Engineer: What is the target, and where does the binder sit on it?

Analyst: It is a Bacillota protein of the glyoxalase/bleomycin resistance protein/dioxygenase superfamily. The binder, a nanobody, meets a patch of strands and neighbouring loops. The structures are model-generated, and their effects on binding are predicted rather than measured.

Engineer: The target sequence is MENQIGFEGFIQIAIVVDDIGKAAETWANLFGVPVPEIRVQLPSHNPDLTYRGQPAYYGLKLAVIRAGGFVIELHEPDERPSTFREFLDKHGNGVHHLGFQVGERRDAVVGELEKMGYAMRTIGYYPGSSWTIVDSEDDLGVNLNIKPRA

The starting nanobody is QVKLEESGGGSVQTGGSLRLTCAASGRTLGIAMMGWFRQAPGKEREFVSGIGSDGITTGYADSVKGRFTISRDNAKNTVDLQMNSLKPEDTAIYYCAATYWEFTTFKEENFDYWGQGTQVTVSS

Co-folded model of the target and the binder:
Amino acid sequence: MENQIGFEGFIQIAIVVDDIGKAAETWANLFGVPVPEIRVQLPSHNPDLTYRGQPAYYGLKLAVIRAGGFVIELHEPDERPSTFREFLDKHGNGVHHLGFQVGERRDAVVGELEKMGYAMRTIGYYPGSSWTIVDSEDDLGVNLNIKPRA
Amino acid sequence: QVKLEESGGGSVQTGGSLRLTCAASGRTLGIAMMGWFRQAPGKEREFVSGIGSDGITTGYADSVKGRFTISRDNAKNTVDLQMNSLKPEDTAIYYCAATYWEFTTFKEENFDYWGQGTQVTVSS
């Protein structure tokens, strides 16, 4: 219980695409909502972000579509190493991860996943929270993002 | 993470000028948009001015256009707001804001990091 994710914590489906402009327009049209703004993060040194144990350095385009009780996040990575670029190179466009908020149980949940043999592919920190990409795609068909809060 | 500190606030008579400076420290690499917001007593915080990572893309609230100029120095990690022709209506606490994401708009919800604010008082 303490180290389990819980379905009530589900908050996101994160998708990697090679053309976020086209994907954002198409997804928005399917839901009948305005095309979301595409935000851009340029590559920079970020001591609060790791990829496969190394400081991450990559650019990313992101768009968010709110779908009721969860979001669809579209990601277009640049050419530099990242969890999103790795996925795109290996699989093409697809669902990269499912995201869950688990509150104060974050360390227990991540610890149990580590005991099961899953690596933490990426860990990032932002105001009041964090995100941890659990490297589960080969076993589960999708990666997991474990957050204390959305 | 980035920390933001405002300076340059104070009291001035109508028609006067002030220059606000926001200094960024900590994680300064990768800061994309920066901006200024203000909050007068009893009112909602409102957008004043914003500037993109290129130092060229800028936005201004209609109430300050032509009087205020935003600029940024990426080498010093500062953003400045030159406020000319000040009016009593400009009286407020002025807040610096920043984000690591480049948006097409300077909406308050797009900014993740905020300073403590500096008071600007414009007397008649």

Which residues meet?

Analyst: Numbering runs sequentially along each chain, without an antibody scheme. In the binder's CDR3, W101 lies against target R39, V40, Q41, L60 and L62, while E102 makes a backbone-to-backbone hydrogen bond with V40. Binder F103 rests on target E37 and R39, T104 hydrogen-bonds to E37, and Y113 touches P127. From CDR1, R27 reaches the target's N46 and P47.

Engineer: The first candidate carries E102S, T104N and T105N in CDR3. How does it fare?

Analyst: It is a large predicted loss, with no reliable pose. Binder E102 and T104 bond to target V40 and E37 in the starting design, so the mutations may disturb the loop that presents them. We keep the start.

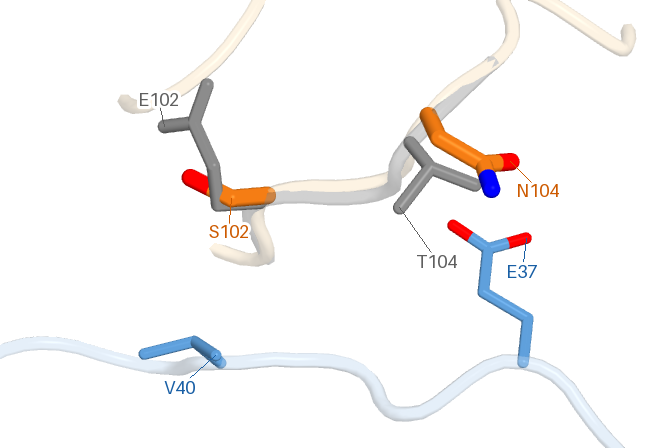
E102S and T104N are shown by target E37 and V40, with old side chains gray, new ones orange and target residues blue. Each close-up shows one of several predicted models, with close polar atoms joined by dashes; the discussion ignores those that don't recur across predictions.

Engineer: What about L29F and G30T in CDR1, with S53W in CDR2?

Analyst: They give a predicted gain and become the current lead. The old residues made little or no contact. Now F29 lies against target N46, Y125 and Y126, T30 hydrogen-bonds to S44, and W53 covers L42. The pose shifts, and binder R27 trades its packing on target N46 for a salt bridge with D48. Larger side chains plausibly fill unused space, but the credit belongs to the set.

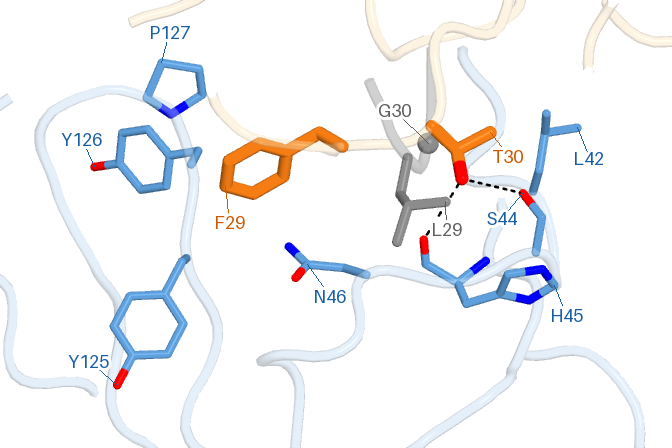
L29F and G30T appear near target S44, N46, Y125 and Y126, with the old binder laid onto the new pose.

Engineer: And Y100D in CDR3?

Analyst: A predicted gain, so it joins the current lead. Y100 rested on target P127, whereas D100 only grazes V40. Binder F29 leaves the target's Y125 and Y126 and picks up P47. Removing a bulky ring may let the loops settle differently, but the contacts don't clearly explain the improvement.

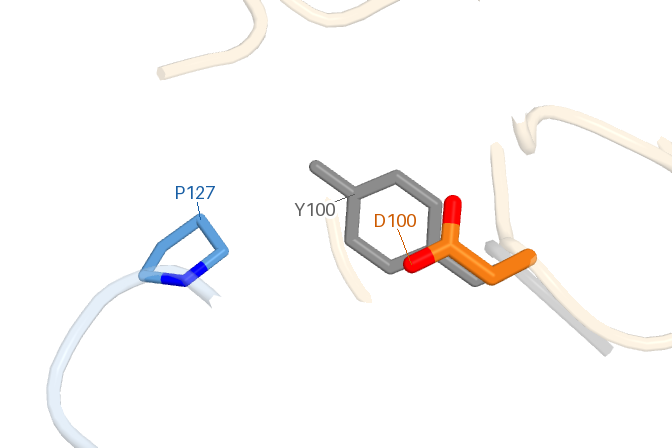
Y100D is shown with target P127.

Engineer: What happens with G52K, F103Y and T105S?

Analyst: The prediction is essentially unchanged, and the current lead stays. Position 52 in CDR2 makes no lasting contact either way. Y103 keeps the ring against target E37 and R39 and adds a hydrogen bond to R39. However, S105 lacks the bonds that T105 makes to E37 in the current lead, and binder T104 loses one too. These effects may cancel.

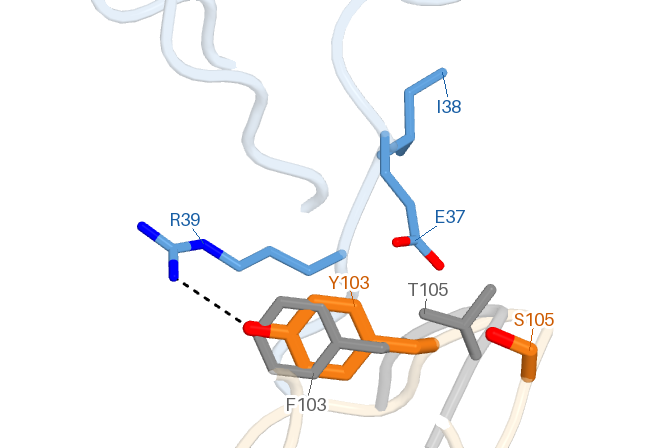
F103Y and T105S are drawn beside target E37, I38 and R39.

Engineer: Suppose F103Y comes with N110H, also in CDR3.

Analyst: That pair brings a predicted gain, and both carry forward. N110 hardly reached target E37, but H110 presses against it and forms a hydrogen bond, while binder T104 and T105 give up bonds to it. Y103 sits on target E37 and R39, as phenylalanine did. Histidine can offer a carboxylate both a donor and a flat surface, which may help, though its effect isn't isolated.

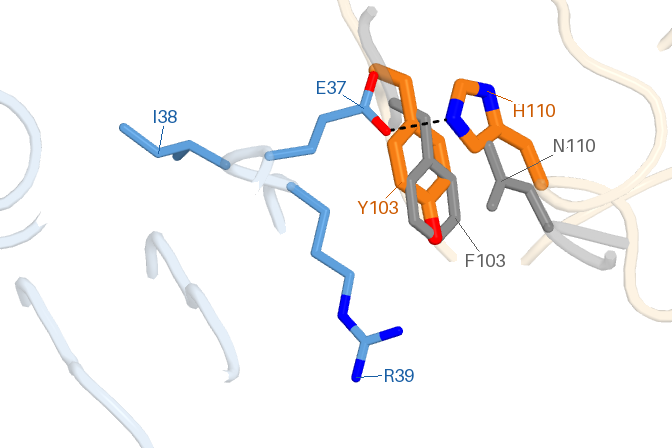
F103Y and N110H are shown with target E37, I38 and R39.

Engineer: How about W53S with Y103F, restoring two starting residues?

Analyst: The predicted loss is large. Serine only brushes target L42, which tryptophan covered. F103 retains the contacts with target E37 and R39, but binder H110 no longer packs against E37, and R27 leaves target P127. Uncovering the hydrophobic leucine is a plausible cost, although the missing hydroxyl at 103 could also matter.

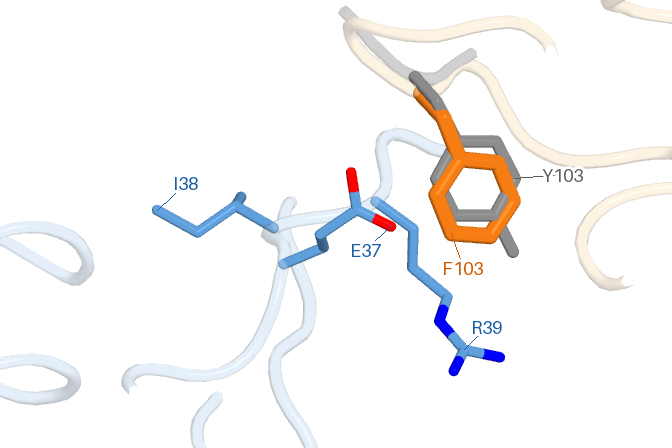
Y103F is drawn next to target E37, I38 and R39.

Engineer: What do R27K, F29E and T105N do?

Analyst: They produce a large predicted loss, and no dependable pose emerges. In the current lead, R27 pairs with target D48, F29 rests on N46 and P47, and T105 scarcely meets E37. Lysine keeps the charge but lacks arginine's flat, multi-donor tip, and glutamate puts a negative charge near the target's acidic D48. Either could contribute.

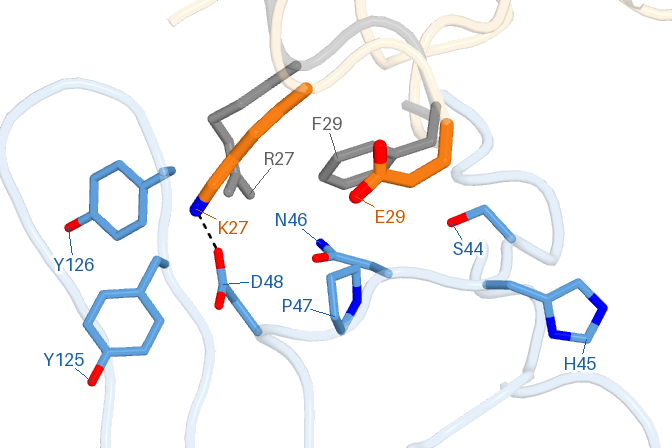
R27K and F29E appear by the target loop from S44 to D48, with Y125 and Y126.

Engineer: And Y103I alone?

Analyst: Again a large predicted loss, with no trustworthy pose. Tyrosine spans target E37 and R39. Isoleucine is shorter and branches next to the backbone, so it probably cannot supply the same broad face against those long side chains.

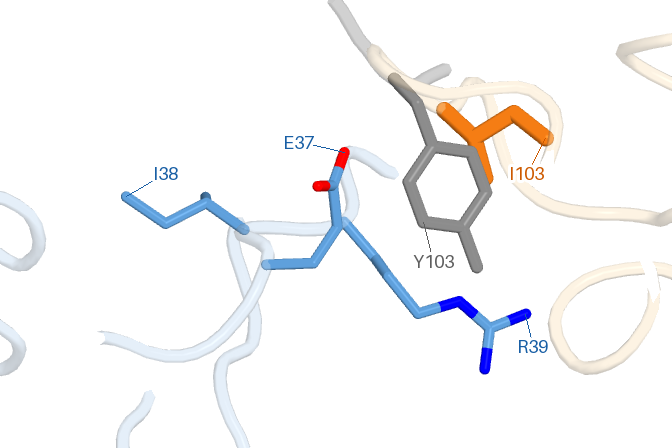
Y103I is shown beside target E37, I38 and R39.

Engineer: What does R27W do in CDR1?

Analyst: It causes a large predicted loss. Arginine formed the salt bridge with target D48 and leaned on P127, whereas tryptophan finds no stable contact. Binder F29 also leaves target P47. New contacts from binder T28, T30 and Y103 don't compensate, suggesting that bulk cannot replace the charge pair.

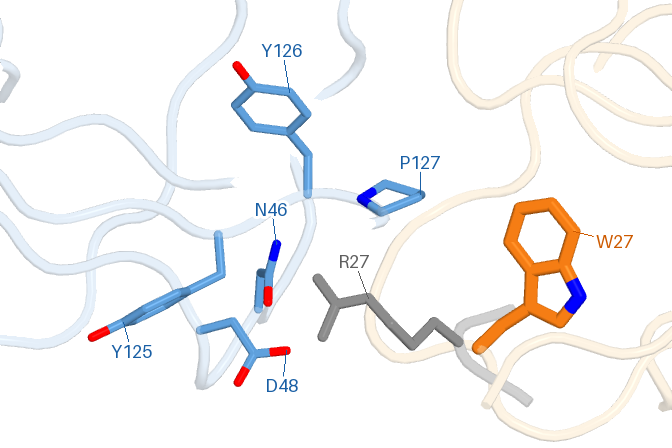
R27W is drawn with target N46, D48, Y125, Y126 and P127.

Engineer: How does W101Q in CDR3 compare with the current lead?

Analyst: It shows a large predicted loss and cannot be placed with confidence. The tryptophan lies across target R39, V40, Q41 and L62. A flexible, polar glutamine offers much less surface to these strands, so the mutation likely removes a central anchor.

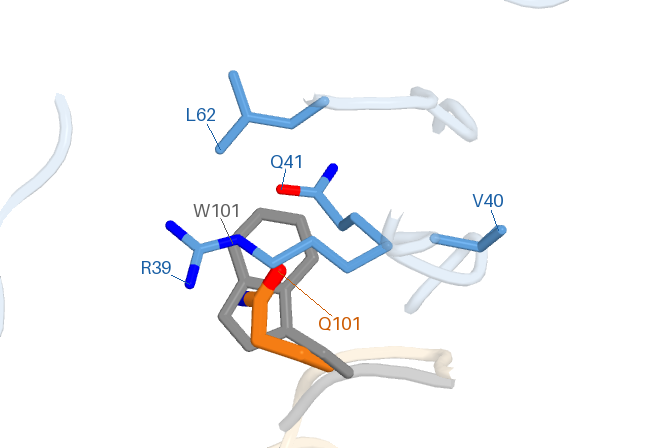
W101Q is shown by target R39, V40, Q41 and L62, with the variant laid onto the earlier design's pose.

Engineer: What about W101F together with E102T?

Analyst: This candidate is a large predicted loss, also without a reliable pose. Phenylalanine is aromatic but smaller than the tryptophan covering the target strands. E102 bonds to target V40 through its backbone and touches L42, and a branched threonine might alter that geometry. The two effects can't be separated.

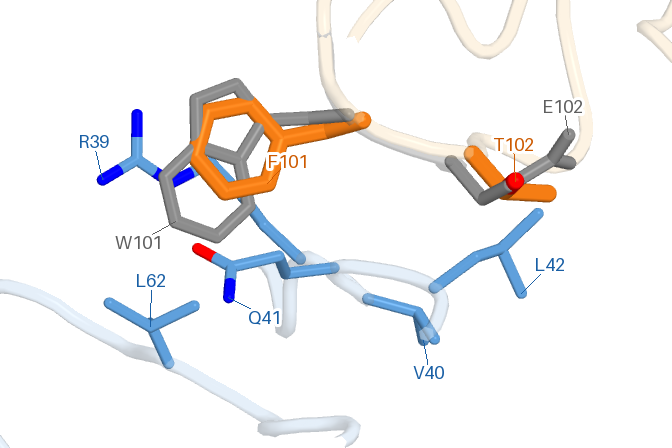
W101F and E102T appear beside target R39 through L42 and L62.

Engineer: And R27F?

Analyst: A large predicted loss follows, and the pose is uncertain. Phenylalanine could in principle rest on target P127, but it cannot pair with D48. Together with the tryptophan result, this suggests that an aromatic ring is a poor substitute for the arginine.

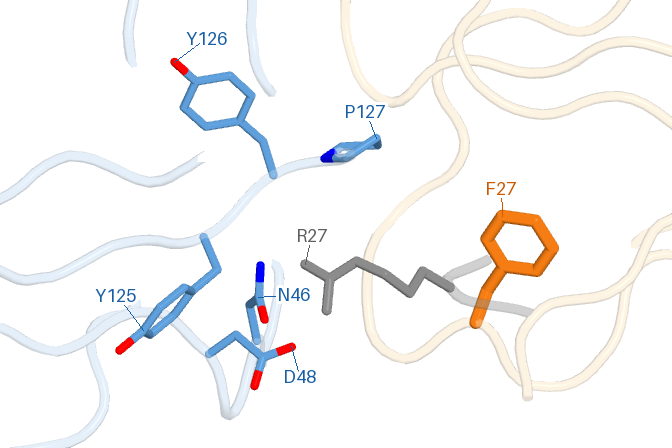
R27F is shown with target N46, D48, Y125, Y126 and P127.

Engineer: Where does Y103L land?

Analyst: It is a predicted loss, though milder than with isoleucine. Leucine still meets target R39 but gives up the tyrosine's contact with E37. Branching farther from the backbone may make it easier to accommodate, while a ring seems better at reaching both residues.

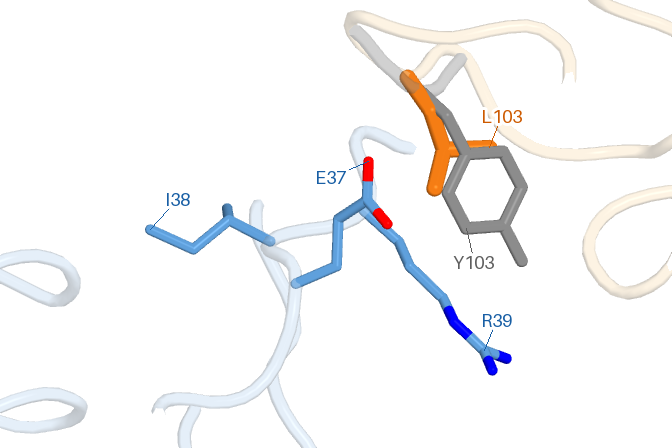
Y103L is drawn near target E37, I38 and R39.

Engineer: What comes of W101I with Y103F?

Analyst: The result is a large predicted loss with no dependable placement. Phenylalanine at 103 lay against target E37 and R39 in earlier designs, so suspicion falls more on I101, which has far less surface than tryptophan for the patch around target V40 and L62. That remains an inference.

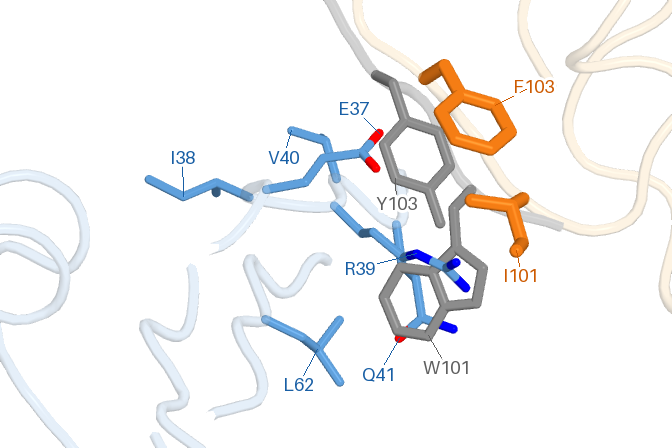
W101I and Y103F are shown by target E37 through Q41 and L62.

Engineer: How do R27A, F29H and Y103R fare?

Analyst: They amount to a large predicted loss, and the binder has no convincing pose. Alanine cannot bridge to target D48, histidine is more polar than the ring resting on P47, and arginine at 103 brings a positive charge near target R39 as well as E37. Any of these might be responsible.

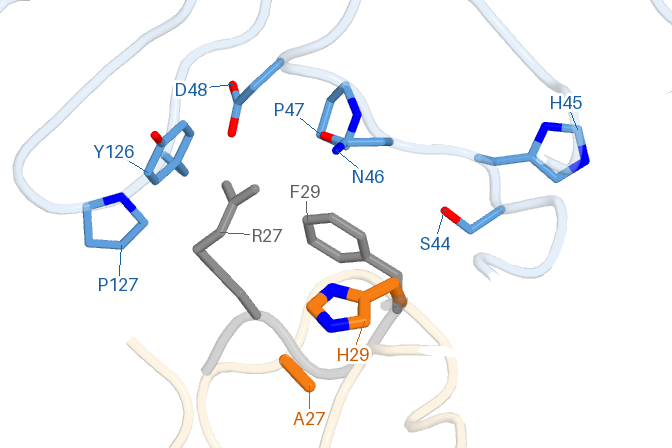
F29H and R27A appear by target S44 through D48, Y126 and P127, with the variant laid onto the earlier design's pose.

Engineer: What about A32H in CDR1, with D100N and T104I in CDR3?

Analyst: The prediction is a large loss. Alanine only skimmed target L42, while H32 meets Q41 and L42 and hydrogen-bonds to the L42 backbone. Meanwhile, N100 drops the aspartate's faint touch on target V40, I104 just grazes E37, and binder H110 stops packing against E37. The contacts don't account well for so large a drop.

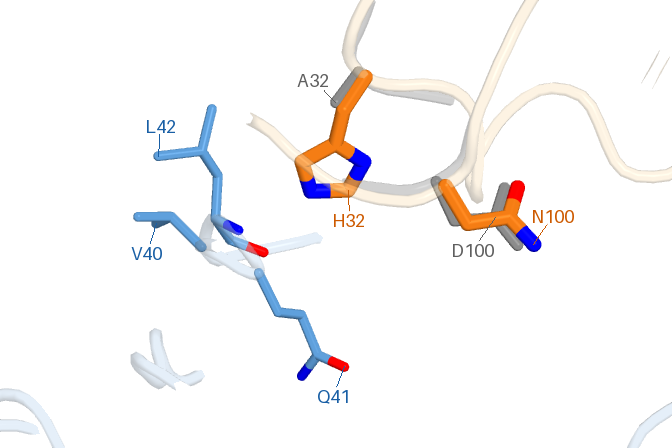
A32H and D100N are drawn with target V40, Q41 and L42.

Engineer: And R27D, F29S and Y103V?

Analyst: They give a large predicted loss, with no reliable pose. Aspartate would put like charge near target D48, where arginine made a salt bridge. Serine removes the ring on target N46 and P47, and valine the ring on E37 and R39. All are plausible costs, with their shares unknown.

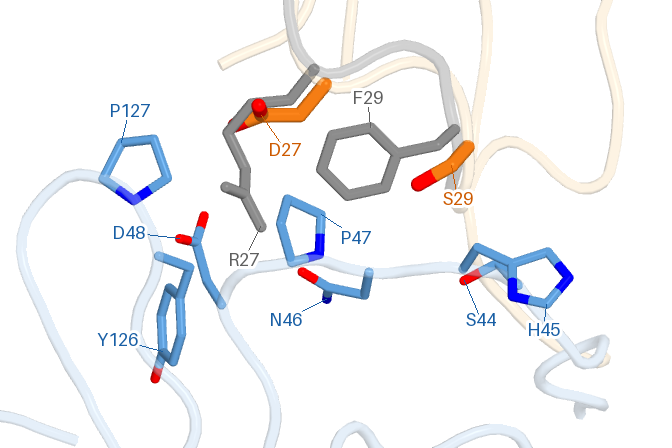
R27D and F29S are shown by target S44 through D48, Y126 and P127, with the variant laid onto the earlier design's pose.

Engineer: Which design comes out best overall?

Analyst: It is the current lead, carrying L29F, G30T, S53W, Y100D, F103Y and N110H. It represents a large predicted gain over the start, and its interface is modelled with confidence.

Its sequence is QVKLEESGGGSVQTGGSLRLTCAASGRTFTIAMMGWFRQAPGKEREFVSGIGWDGITTGYADSVKGRFTISRDNAKNTVDLQMNSLKPEDTAIYYCAATDWEYTTFKEEHFDYWGQGTQVTVSS

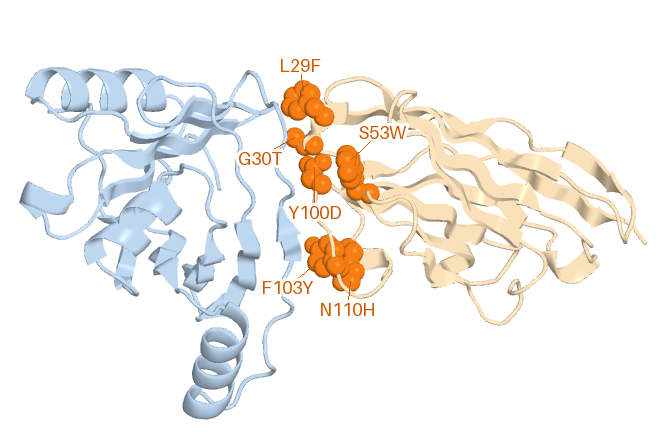
The final complex shows the target in pale blue, the binder in pale orange and side chains that differ from the start as orange spheres.

Engineer: So what does this target want from a binder?

Analyst: The predictions favor tryptophan at binder position 101, across target R39, V40, Q41 and L62, beside a backbone hydrogen bond from E102 to target V40. They favor arginine at 27 to pair with target D48, and an aromatic ring at 103 spanning target E37 and R39. Single mutations support the choices at 27, 101 and 103, and also aspartate over tyrosine at 100, for less clear reasons.

Support for binder F29 on target N46 and P47, W53 on L42, and H110 bonding to E37 comes only from combined mutations. The predictions argue against shrinking W101, exchanging R27 for an aromatic residue, or putting a branched aliphatic side chain at 103. An added hydrogen bond alone does not assure a predicted gain.